# A nanobody on a phage head-tail adaptor: reading the interface swap by swap

## The target and its site

Our target is a phage head-tail adaptor from Paracoccaceae, possibly shown here as just one domain. Proteins of this family help join a phage's capsid to its tail.

Target sequence: MIKADFYKPTITKGDYQEDILSWAHQFSSGVKTKTVTFKDILAAQQSVSDVSLLVYCRKNPNTMAIESNWQVELAGDRYEVNGIDANPSNRAEIILYCERVTP

The site is mostly strand. Lys32 and Lys34 bring positive charge, Asp85 and Glu99 bring negative charge, and Leu54, Tyr56, Ile95 and Tyr97 offer greasy or aromatic surface. Val36, Phe38 and Asp40 sit in a loop beside a short helical stretch containing Leu42, Ala43 and Gln46. A second loop runs through Asn87, Pro88 and Ser89.

The binder is a nanobody, which meets the target mainly through three loops, CDR1, CDR2 and CDR3. Its residues are numbered sequentially along the chain.

Starting binder: QVQLQESGGGLVQAGSSLRLACAATGSDSIVIFFGWYRQAPGKQRGMVAIILMDGKANYADSVKGRFTISRDNAKNTVYLQMNSLKPEDTATYYCHAFAVPTDYGDDDQYQYWGQGTQVTVSS

The predicted pose of the binder on its target:
Amino acid sequence: MIKADFYKPTITKGDYQEDILSWAHQFSSGVKTKTVTFKDILAAQQSVSDVSLLVYCRKNPNTMAIESNWQVELAGDRYEVNGIDANPSNRAEIILYCERVTP
Amino acid sequence: QVQLQESGGGLVQAGSSLRLACAATGSDSIVIFFGWYRQAPGKQRGMVAIILMDGKANYADSVKGRFTISRDNAKNTVYLQMNSLKPEDTATYYCHAFAVPTDYGDDDQYQYWGQGTQVTVSS
Repeated sequence: MIKADFYKPTITKGDYQEDILSWAHQFSSGVKTKTVTFKDILAAQQSVSDVSLLVYCRKNPNTMAIESNWQVELAGDRYEVNGIDANPSNRAEIILYCERVTP
Repeated sequence: QVQLQESGGGLVQAGSSLRLACAATGSDSIVIFFGWYRQAPGKQRGMVAIILMDGKANYADSVKGRFTISRDNAKNTVYLQMNSLKPEDTATYYCHAFAVPTDYGDDDQYQYWGQGTQVTVSS
């Protein structure tokens, strides 16, 4: 289990009433991770290969609120939630497909 | 294990439309991307379109503007809407999926292919 911090994108107002994208911490949870590295001969011709994670969370009201485009911070890196599997075979967990945010 | 089931091929006249579908079943996996590929007799299999989990799509130049790939993540299904079909589009069309097992364990990379569906476009 690794501590993960979950952030929701929010729009806030700056000092001059401009819209600012900010990241509001929602909760922390223990998670398990699985690194996903793509090697796809067909993708090398025309598509993307990224370093990505599957993030396994217990189902609870906090984790069930996670949406695409939230970010998660774990192990010193930041990831964007790009996919959610809320009904895997293991019904006690949800699984997030996450991609590393480039600095 | 993931199984891919294709449908929607057939024989049509030039200028017609077809919609292919491919469902991924039997799996505790997340499909990271789907693709459609085609192979005409005597030619190598070539990419037609790829779609990622977030819906971003890439197309071969020969089909841009005529074909549209889409996916329904809840049904683990990918579609190819083929409009303005030409005789040059005649091929066996294959569904491809790159899917990652959701069970916790050592990582592996998984590619899956459908059996192919024939599309024949007569002039």

The structures and binding effects I describe are plausible, but they are computed, not measured. Each variant is compared with the parent sequence, meaning the best design so far.

## CDR1 and the long CDR3

The first variant carries three swaps: Ile32→Leu in CDR1, with Phe98→Asp and Asp107→Asn in CDR3. Its predicted binding is weaker, so the parent sequence stays. In the parent, the binder's Ile32 packs against target Tyr97 and its Phe98 against target Phe38, while Asp107 has no steady contact. The variant yields no reliable pose. A likely reason is that Asp98 puts a charge where an aromatic ring met another ring, though the three swaps can't be separated.

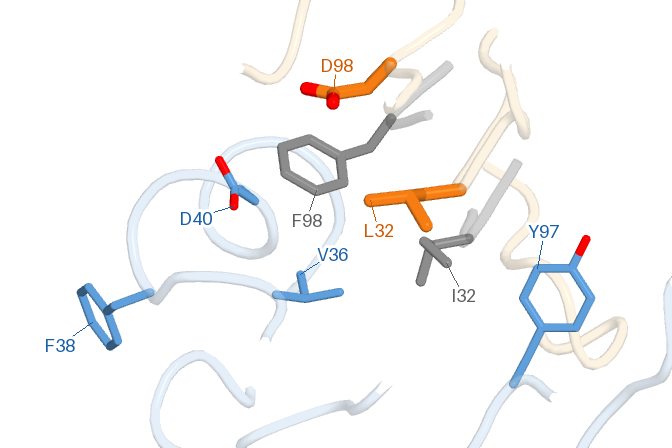
Ile32→Leu and Phe98→Asp, near target residues Val36, Phe38, Asp40 and Tyr97; the old side chains are gray, the new ones orange and the target's residues blue. The close-ups each come from a single predicted structure, whose polar contacts are dashed; a bond that most other predictions lack is treated as absent in the text.

Next come Asp28→Leu and Ile30→Leu in CDR1, together with Tyr104→Thr in CDR3. This combination is predicted to destabilize the complex, and none of it is kept. The parent's Asp28 hydrogen-bonds to Ser89, Ile30 packs on Leu54, Asp85 and Ile95, and Tyr104 lies against Lys32 and Tyr56. With the swaps, the model can't place the binder dependably. Leucine can't replace the hydrogen bond from Asp28, and threonine lacks tyrosine's ring; either loss may contribute.

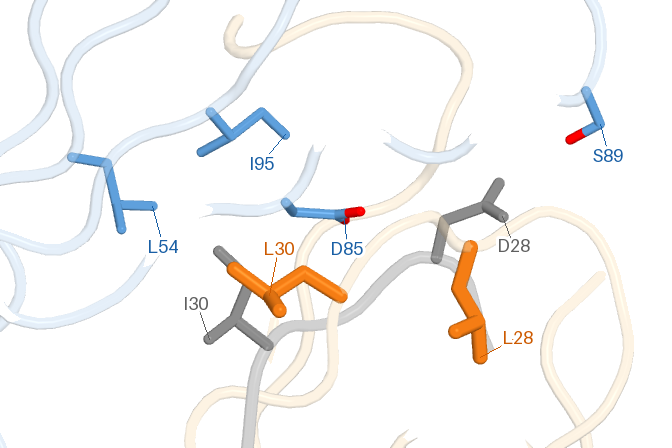
Ile30→Leu and Asp28→Leu, with target residues Leu54, Asp85, Ser89 and Ile95.

The next variant stays in CDR3, with Val100→Glu and Gln111→Asn. It is inferior by the score, and the parent sequence remains. Val100 packs on Val36 and Leu54, whereas Gln111 only grazes Asp40. Again no trustworthy pose emerges. The probable problem is a charged glutamate set among nonpolar side chains, but the Gln111 swap travels with it.

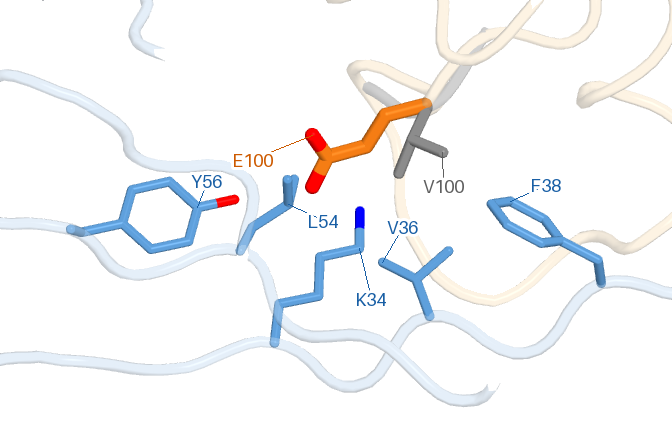
Val100→Glu, with the variant laid onto the earlier design's pose, near target residues Lys34, Val36, Phe38, Leu54 and Tyr56.

## CDR2 and the middle of CDR3

Now a single swap in CDR2, Leu52→Lys. It is computed to be favorable, and Lys52 joins the parent sequence. Leu52 has no steady contact with the target; Lys52 packs on Gln46. The binder also shifts: the side chain of Asp28 now bonds to the backbone of Ser89, Ile30 reaches Tyr97 and Phe33 reaches Gln46, while Pro101 loses its backbone hydrogen bond to Lys34. Perhaps a long, polar-tipped side chain simply suits this polar neighbor better than leucine does.

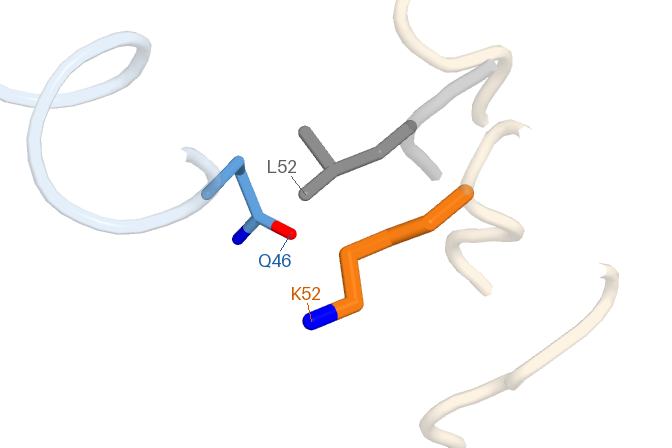
Leu52→Lys, with target residue Gln46.

Thr102→Ser in CDR3 is also tested alone. Predicted binding is weaker, and Thr102 stays. In the parent, Thr102 packs on Leu54 and Ile95, and its backbone hydrogen-bonds to Tyr56. Ser102 keeps only a faint touch on Ile95. The pose moves as well, costing Ile30 its contact with Tyr97 and Val100 its contact with Phe38. Serine lacks threonine's methyl group, so it probably offers too little nonpolar surface here.

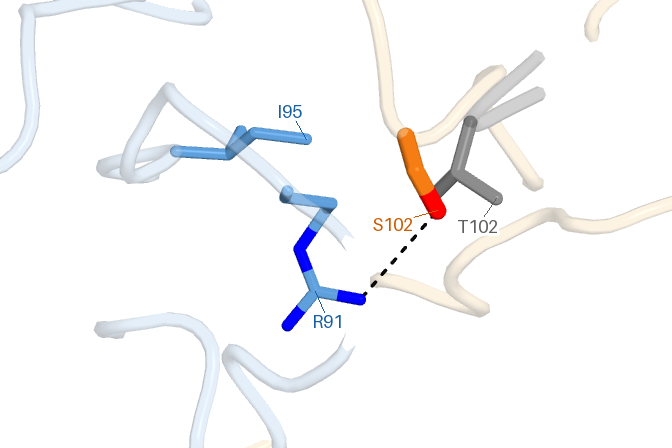
Thr102→Ser, with the old binder laid onto the new pose, near target residues Arg91 and Ile95.

Another CDR3 pair follows, Val100→Phe with Gln111→Glu. It is far inferior by the score and is dropped. Val100 nestles against Val36, Phe38 and Leu54, and the Gln111 side chain hydrogen-bonds to Asp40. The variant has no dependable pose. Glutamate would bring negative charge toward the acidic Asp40, a plausible penalty, but the much bulkier phenylalanine arrives at the same time and could matter just as much.

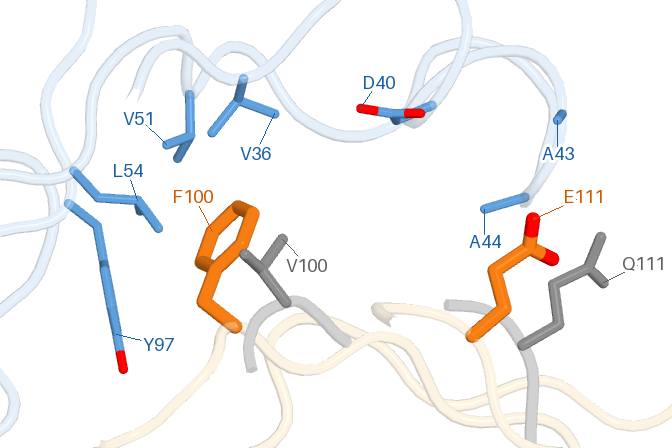
Val100→Phe and Gln111→Glu, near target residues Val36, Asp40, Ala43, Ala44, Val51, Leu54 and Tyr97.

## Position 32 and its CDR3 neighbors

Back in CDR1, one variant makes a single swap, Ile32→Asn. It is predicted to destabilize the complex strongly, so Ile32 remains. The parent's isoleucine packs on Tyr97; with asparagine the model finds no convincing placement. The likely cause is polarity, since a nonpolar side chain that met an aromatic ring gives way to an amide.

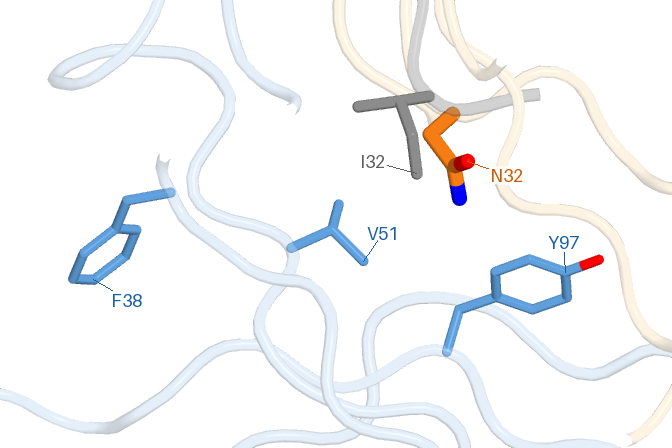
Ile32→Asn, near target residues Phe38, Val51 and Tyr97.

The same position returns as Ile32→Val, now with Gly55→Arg and Asn58→Ala in CDR2. Together these are computed to be favorable, and all three enter the parent sequence. Val32 keeps Tyr97 and adds Phe38; positions 55 and 58 have no steady contact before or after. Elsewhere, Lys52 forms a salt bridge with Glu99, the backbone of Asp106 bonds to Lys34, and the Gln109 side chain bonds to the backbone of Thr37. In exchange, Val100 loses Phe38, Tyr104 loses a hydrogen bond to Glu93, and Gly105 loses its backbone bond to Lys34. The new pairing of opposite charges may help, but no single swap can claim the gain.

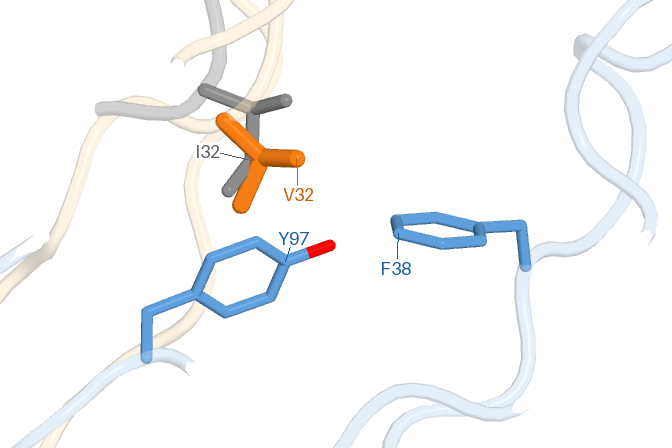
Ile32→Val, with target residues Phe38 and Tyr97.

Val32→Leu then appears with two CDR3 swaps, Thr102→Met and Tyr104→Leu. Predicted binding is much weaker, and the parent sequence is unchanged. Val32 had packed on Phe38 and Tyr97, Thr102 had bonded through its backbone to Tyr56 and packed on Ile95, and Tyr104 had covered Lys32 and Tyr56. No reliable pose replaces them. Losing tyrosine's aromatic ring beside Tyr56 may be part of the cost, though the swaps aren't separated.

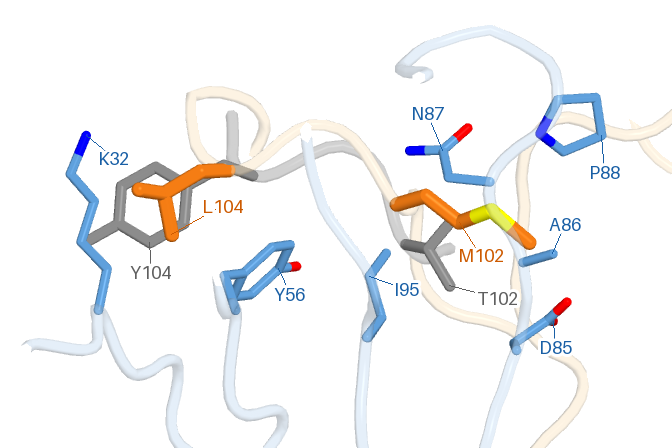
Thr102→Met and Tyr104→Leu, near target residues Lys32, Tyr56, Asp85, Ala86, Asn87, Pro88 and Ile95.

Two more CDR3 swaps come together: Pro101→Lys and Asp103→Ser. The pair is computed to be unfavorable and isn't carried forward. Position 101 grazes Lys34 and Leu54 both before and after. Asp103, though, gives up its backbone hydrogen bond to Lys34, and Ser103 only skims Lys34 and Tyr56. Val32 also loses Phe38, Lys52 its salt bridge with Glu99, and Asp106 its backbone bond to Lys34; Tyr110 gains packing on Lys39. The lost polar contacts probably outweigh that gain.

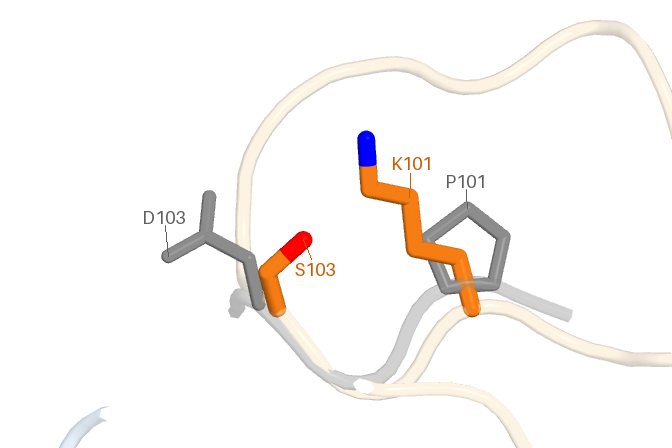
Asp103→Ser and Pro101→Lys; no target residue is close enough to be drawn.

## CDR2 beside Glu99 and Asp85

Asp54→Ser is a lone swap in CDR2. It is superior by the score, and Ser54 joins the parent sequence. Asp54 sits close to Glu99, negative beside negative; Ser54 packs on Asn82 instead. Phe33 also gains Ser49, Tyr37 gains Leu42 and Met47 gains Ala44, while Val100 loses Val36 and Leu54. Relief from the like-charge clash is a reasonable explanation.

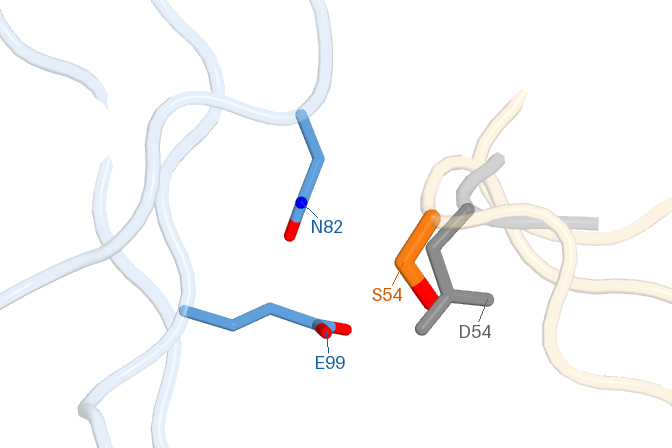
Asp54→Ser, with target residues Asn82 and Glu99.

Next door, Met53→Arg is paired with Thr102→Ser. The score barely changes, so the parent sequence stands. Met53 packs on Asn82, Gly83 and Tyr97; Arg53 keeps Tyr97 and forms a salt bridge with Asp85. Ser102 retains the backbone bond to Tyr56 but trades Ile95 for Pro88. As the pose shifts, Ile30 exchanges Tyr97 for Leu54 and Ile95, Val32 exchanges Phe38 for Val36, and Phe33 loses Val48. Gains and losses may roughly cancel, but the contacts can't prove it.

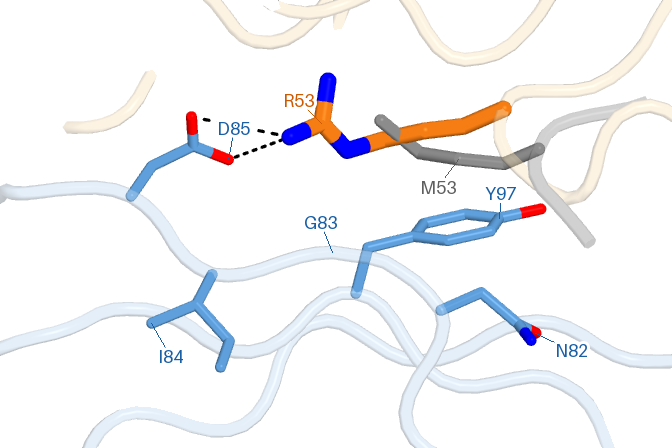
Met53→Arg, with target residues Asn82, Gly83, Ile84, Asp85 and Tyr97.

The same two swaps return with a third, Phe33→Leu in CDR1. This trio is predicted to destabilize the complex severely, and it is set aside. Phe33 packs on Phe38, Gln45, Val48 and Ser49; Leu33 keeps Phe38, adds Ile41 and loses the rest. Arg53 now bonds to the backbone of Asn82 rather than pairing with Asp85, and Ser102 meets Pro88 and Ser89 without its backbone bond to Tyr56. Ser54 gains contacts with Glu99, but Tyr37 loses Leu42, and both Met47 and Ile50 lose Ala44. Only Phe33→Leu separates this variant from the previous one, so the large drop traces to that swap, probably because leucine covers less surface than the phenylalanine ring.

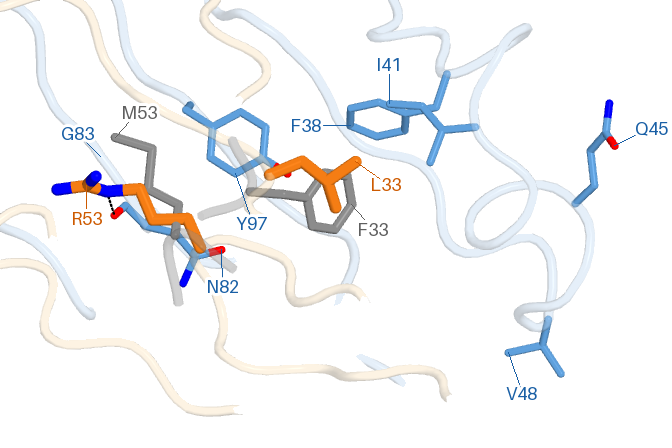
Met53→Arg and Phe33→Leu, near target residues Phe38, Ile41, Gln45, Val48, Asn82, Gly83 and Tyr97.

## Aromatic and aliphatic positions, and CDR2 again

Tyr104→Val in CDR3 is tried on its own. It is inferior by the score, and Tyr104 stays. The tyrosine packs on Tyr56, and its backbone hydrogen-bonds to Lys34; Val104 packs on Arg91 instead. The pose shifts, with Phe33 gaining Val36 and Tyr37 gaining Asp40, while Ile30 loses Tyr97, Val32 loses Phe38 and Phe33 loses Gln45. Valine has no ring to set against Tyr56, which likely matters.

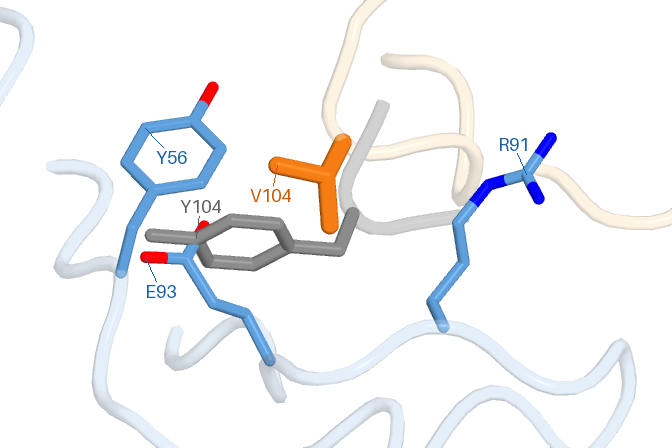
Tyr104→Val, with the old binder laid onto the new pose, near target residues Tyr56, Arg91 and Glu93.

In CDR1, Val32→Ile is combined with Phe33→Leu. Predicted binding is weaker, and neither swap is adopted. Ile32 holds the same partners as Val32, Phe38 and Tyr97. Leu33, however, loses every steady contact that Phe33 had with Phe38, Gln45, Val48 and Ser49. Ile30 also loses Tyr97, Met47 loses Ala44 and Lys52 loses its bond to the backbone of Val48, while Val100 gains Leu54. The contacts point to the missing ring at position 33, although the pair is scored together.

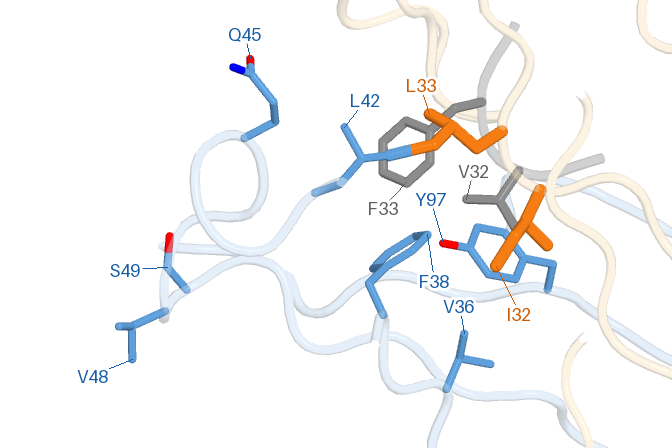
Phe33→Leu and Val32→Ile, near target residues Val36, Phe38, Leu42, Gln45, Val48, Ser49 and Tyr97.

Another trio joins Ile30→Gly in CDR1 to Asp103→Glu and Gly105→Gln in CDR3. It is computed to be highly unfavorable, and the parent sequence holds. Ile30 packs on Tyr97; Gly30 merely brushes Asp85 and Tyr97. Glu103 bonds to and packs on Asn90, giving up the backbone bond to Lys34, and position 105 has no steady contact either way. Phe33, Tyr37 and Ile50 pick up loop contacts, but Val32 loses Phe38 and Phe33 loses Gln45 and Val48. Glycine has no side chain to fill isoleucine's place, a probable part of the damage.

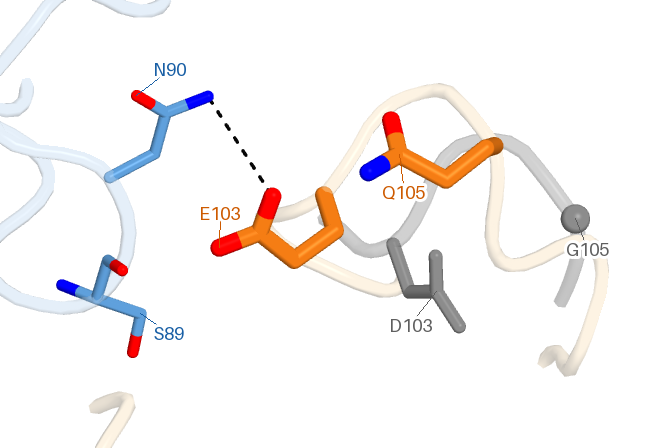
Asp103→Glu and Gly105→Gln, with target residues Ser89 and Asn90.

Met53→Arg comes back, this time with Tyr110→Glu in CDR3. The pair is predicted to stabilize the complex, and both swaps enter the parent sequence. Arg53 again exchanges Asn82 and Gly83 for a salt bridge with Asp85 while keeping Tyr97. Position 110 has no steady contact before or after. Ile30 moves from Tyr97 to Leu54 and Ile95, Val32 moves from Phe38 to Val36, and Phe33 loses Gln45. Opposite charges at Arg53 and Asp85 offer a sensible reason, but the contribution of Glu110 remains unknown.

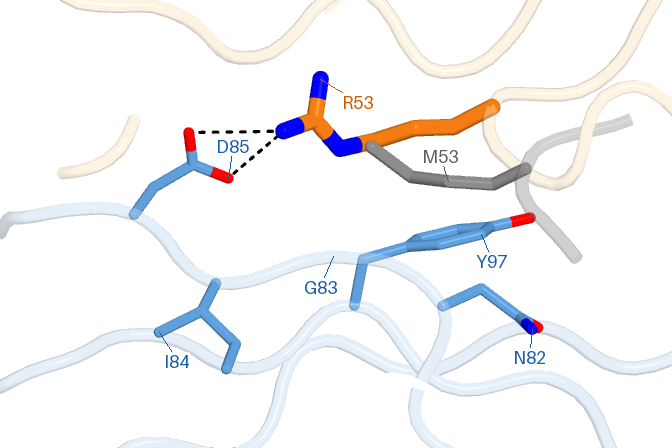
Met53→Arg, with target residues Asn82, Gly83, Ile84, Asp85 and Tyr97.

This last parent sequence is the best overall, and its predicted binding is far stronger than the starting design's. It carries Ile32→Val, Leu52→Lys, Met53→Arg, Asp54→Ser, Gly55→Arg, Asn58→Ala and Tyr110→Glu.

Final binder: QVQLQESGGGLVQAGSSLRLACAATGSDSIVVFFGWYRQAPGKQRGMVAIIKRSRKAAYADSVKGRFTISRDNAKNTVYLQMNSLKPEDTATYYCHAFAVPTDYGDDDQEQYWGQGTQVTVSS

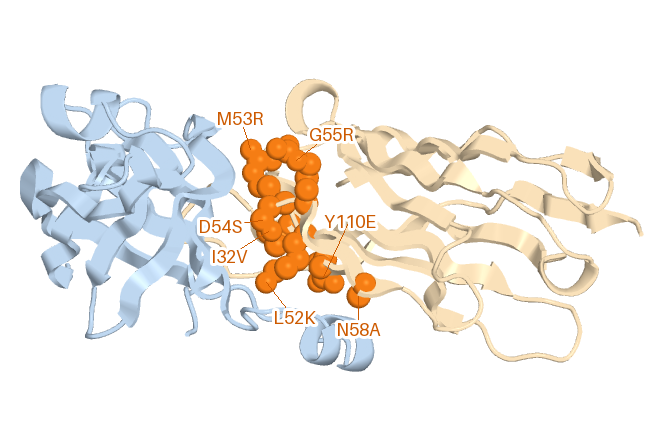
The whole final complex, with the target in pale blue, the binder in pale orange and the side chains that differ from the start as orange spheres.

## What this target wants from a binder

The predictions favor a nonpolar and aromatic core. In CDR1, position 33 wants phenylalanine, the clearest lesson there, since leucine costs contacts and score. Position 32 wants a modest aliphatic side chain: asparagine alone fares badly, leucine appears only in losing combinations, and valine versus isoleucine is unsettled. Isoleucine suits position 30, although its replacements were never tested alone.

In CDR3, keep tyrosine at 104, where its ring meets Tyr56. Threonine is the safer choice at 102; serine loses alone, yet roughly breaks even beside Arg53. Phe98 and Val100 also appear to belong, with less certainty because their swaps came in groups. Asp103 is best left alone for its backbone bond to Lys34, with the same caution.

CDR2 should answer the target's acids. Lysine at 52 is favored and ends up paired with Glu99, as does Lys56, which was never varied. Arginine at 53 can pair with Asp85, though its benefit isn't isolated. Serine at 54 is preferred to aspartate. Above all, the predictions advise against negative charge facing Glu99, a polar amide at position 32, and trimming the aromatic side chains at 33 and 104.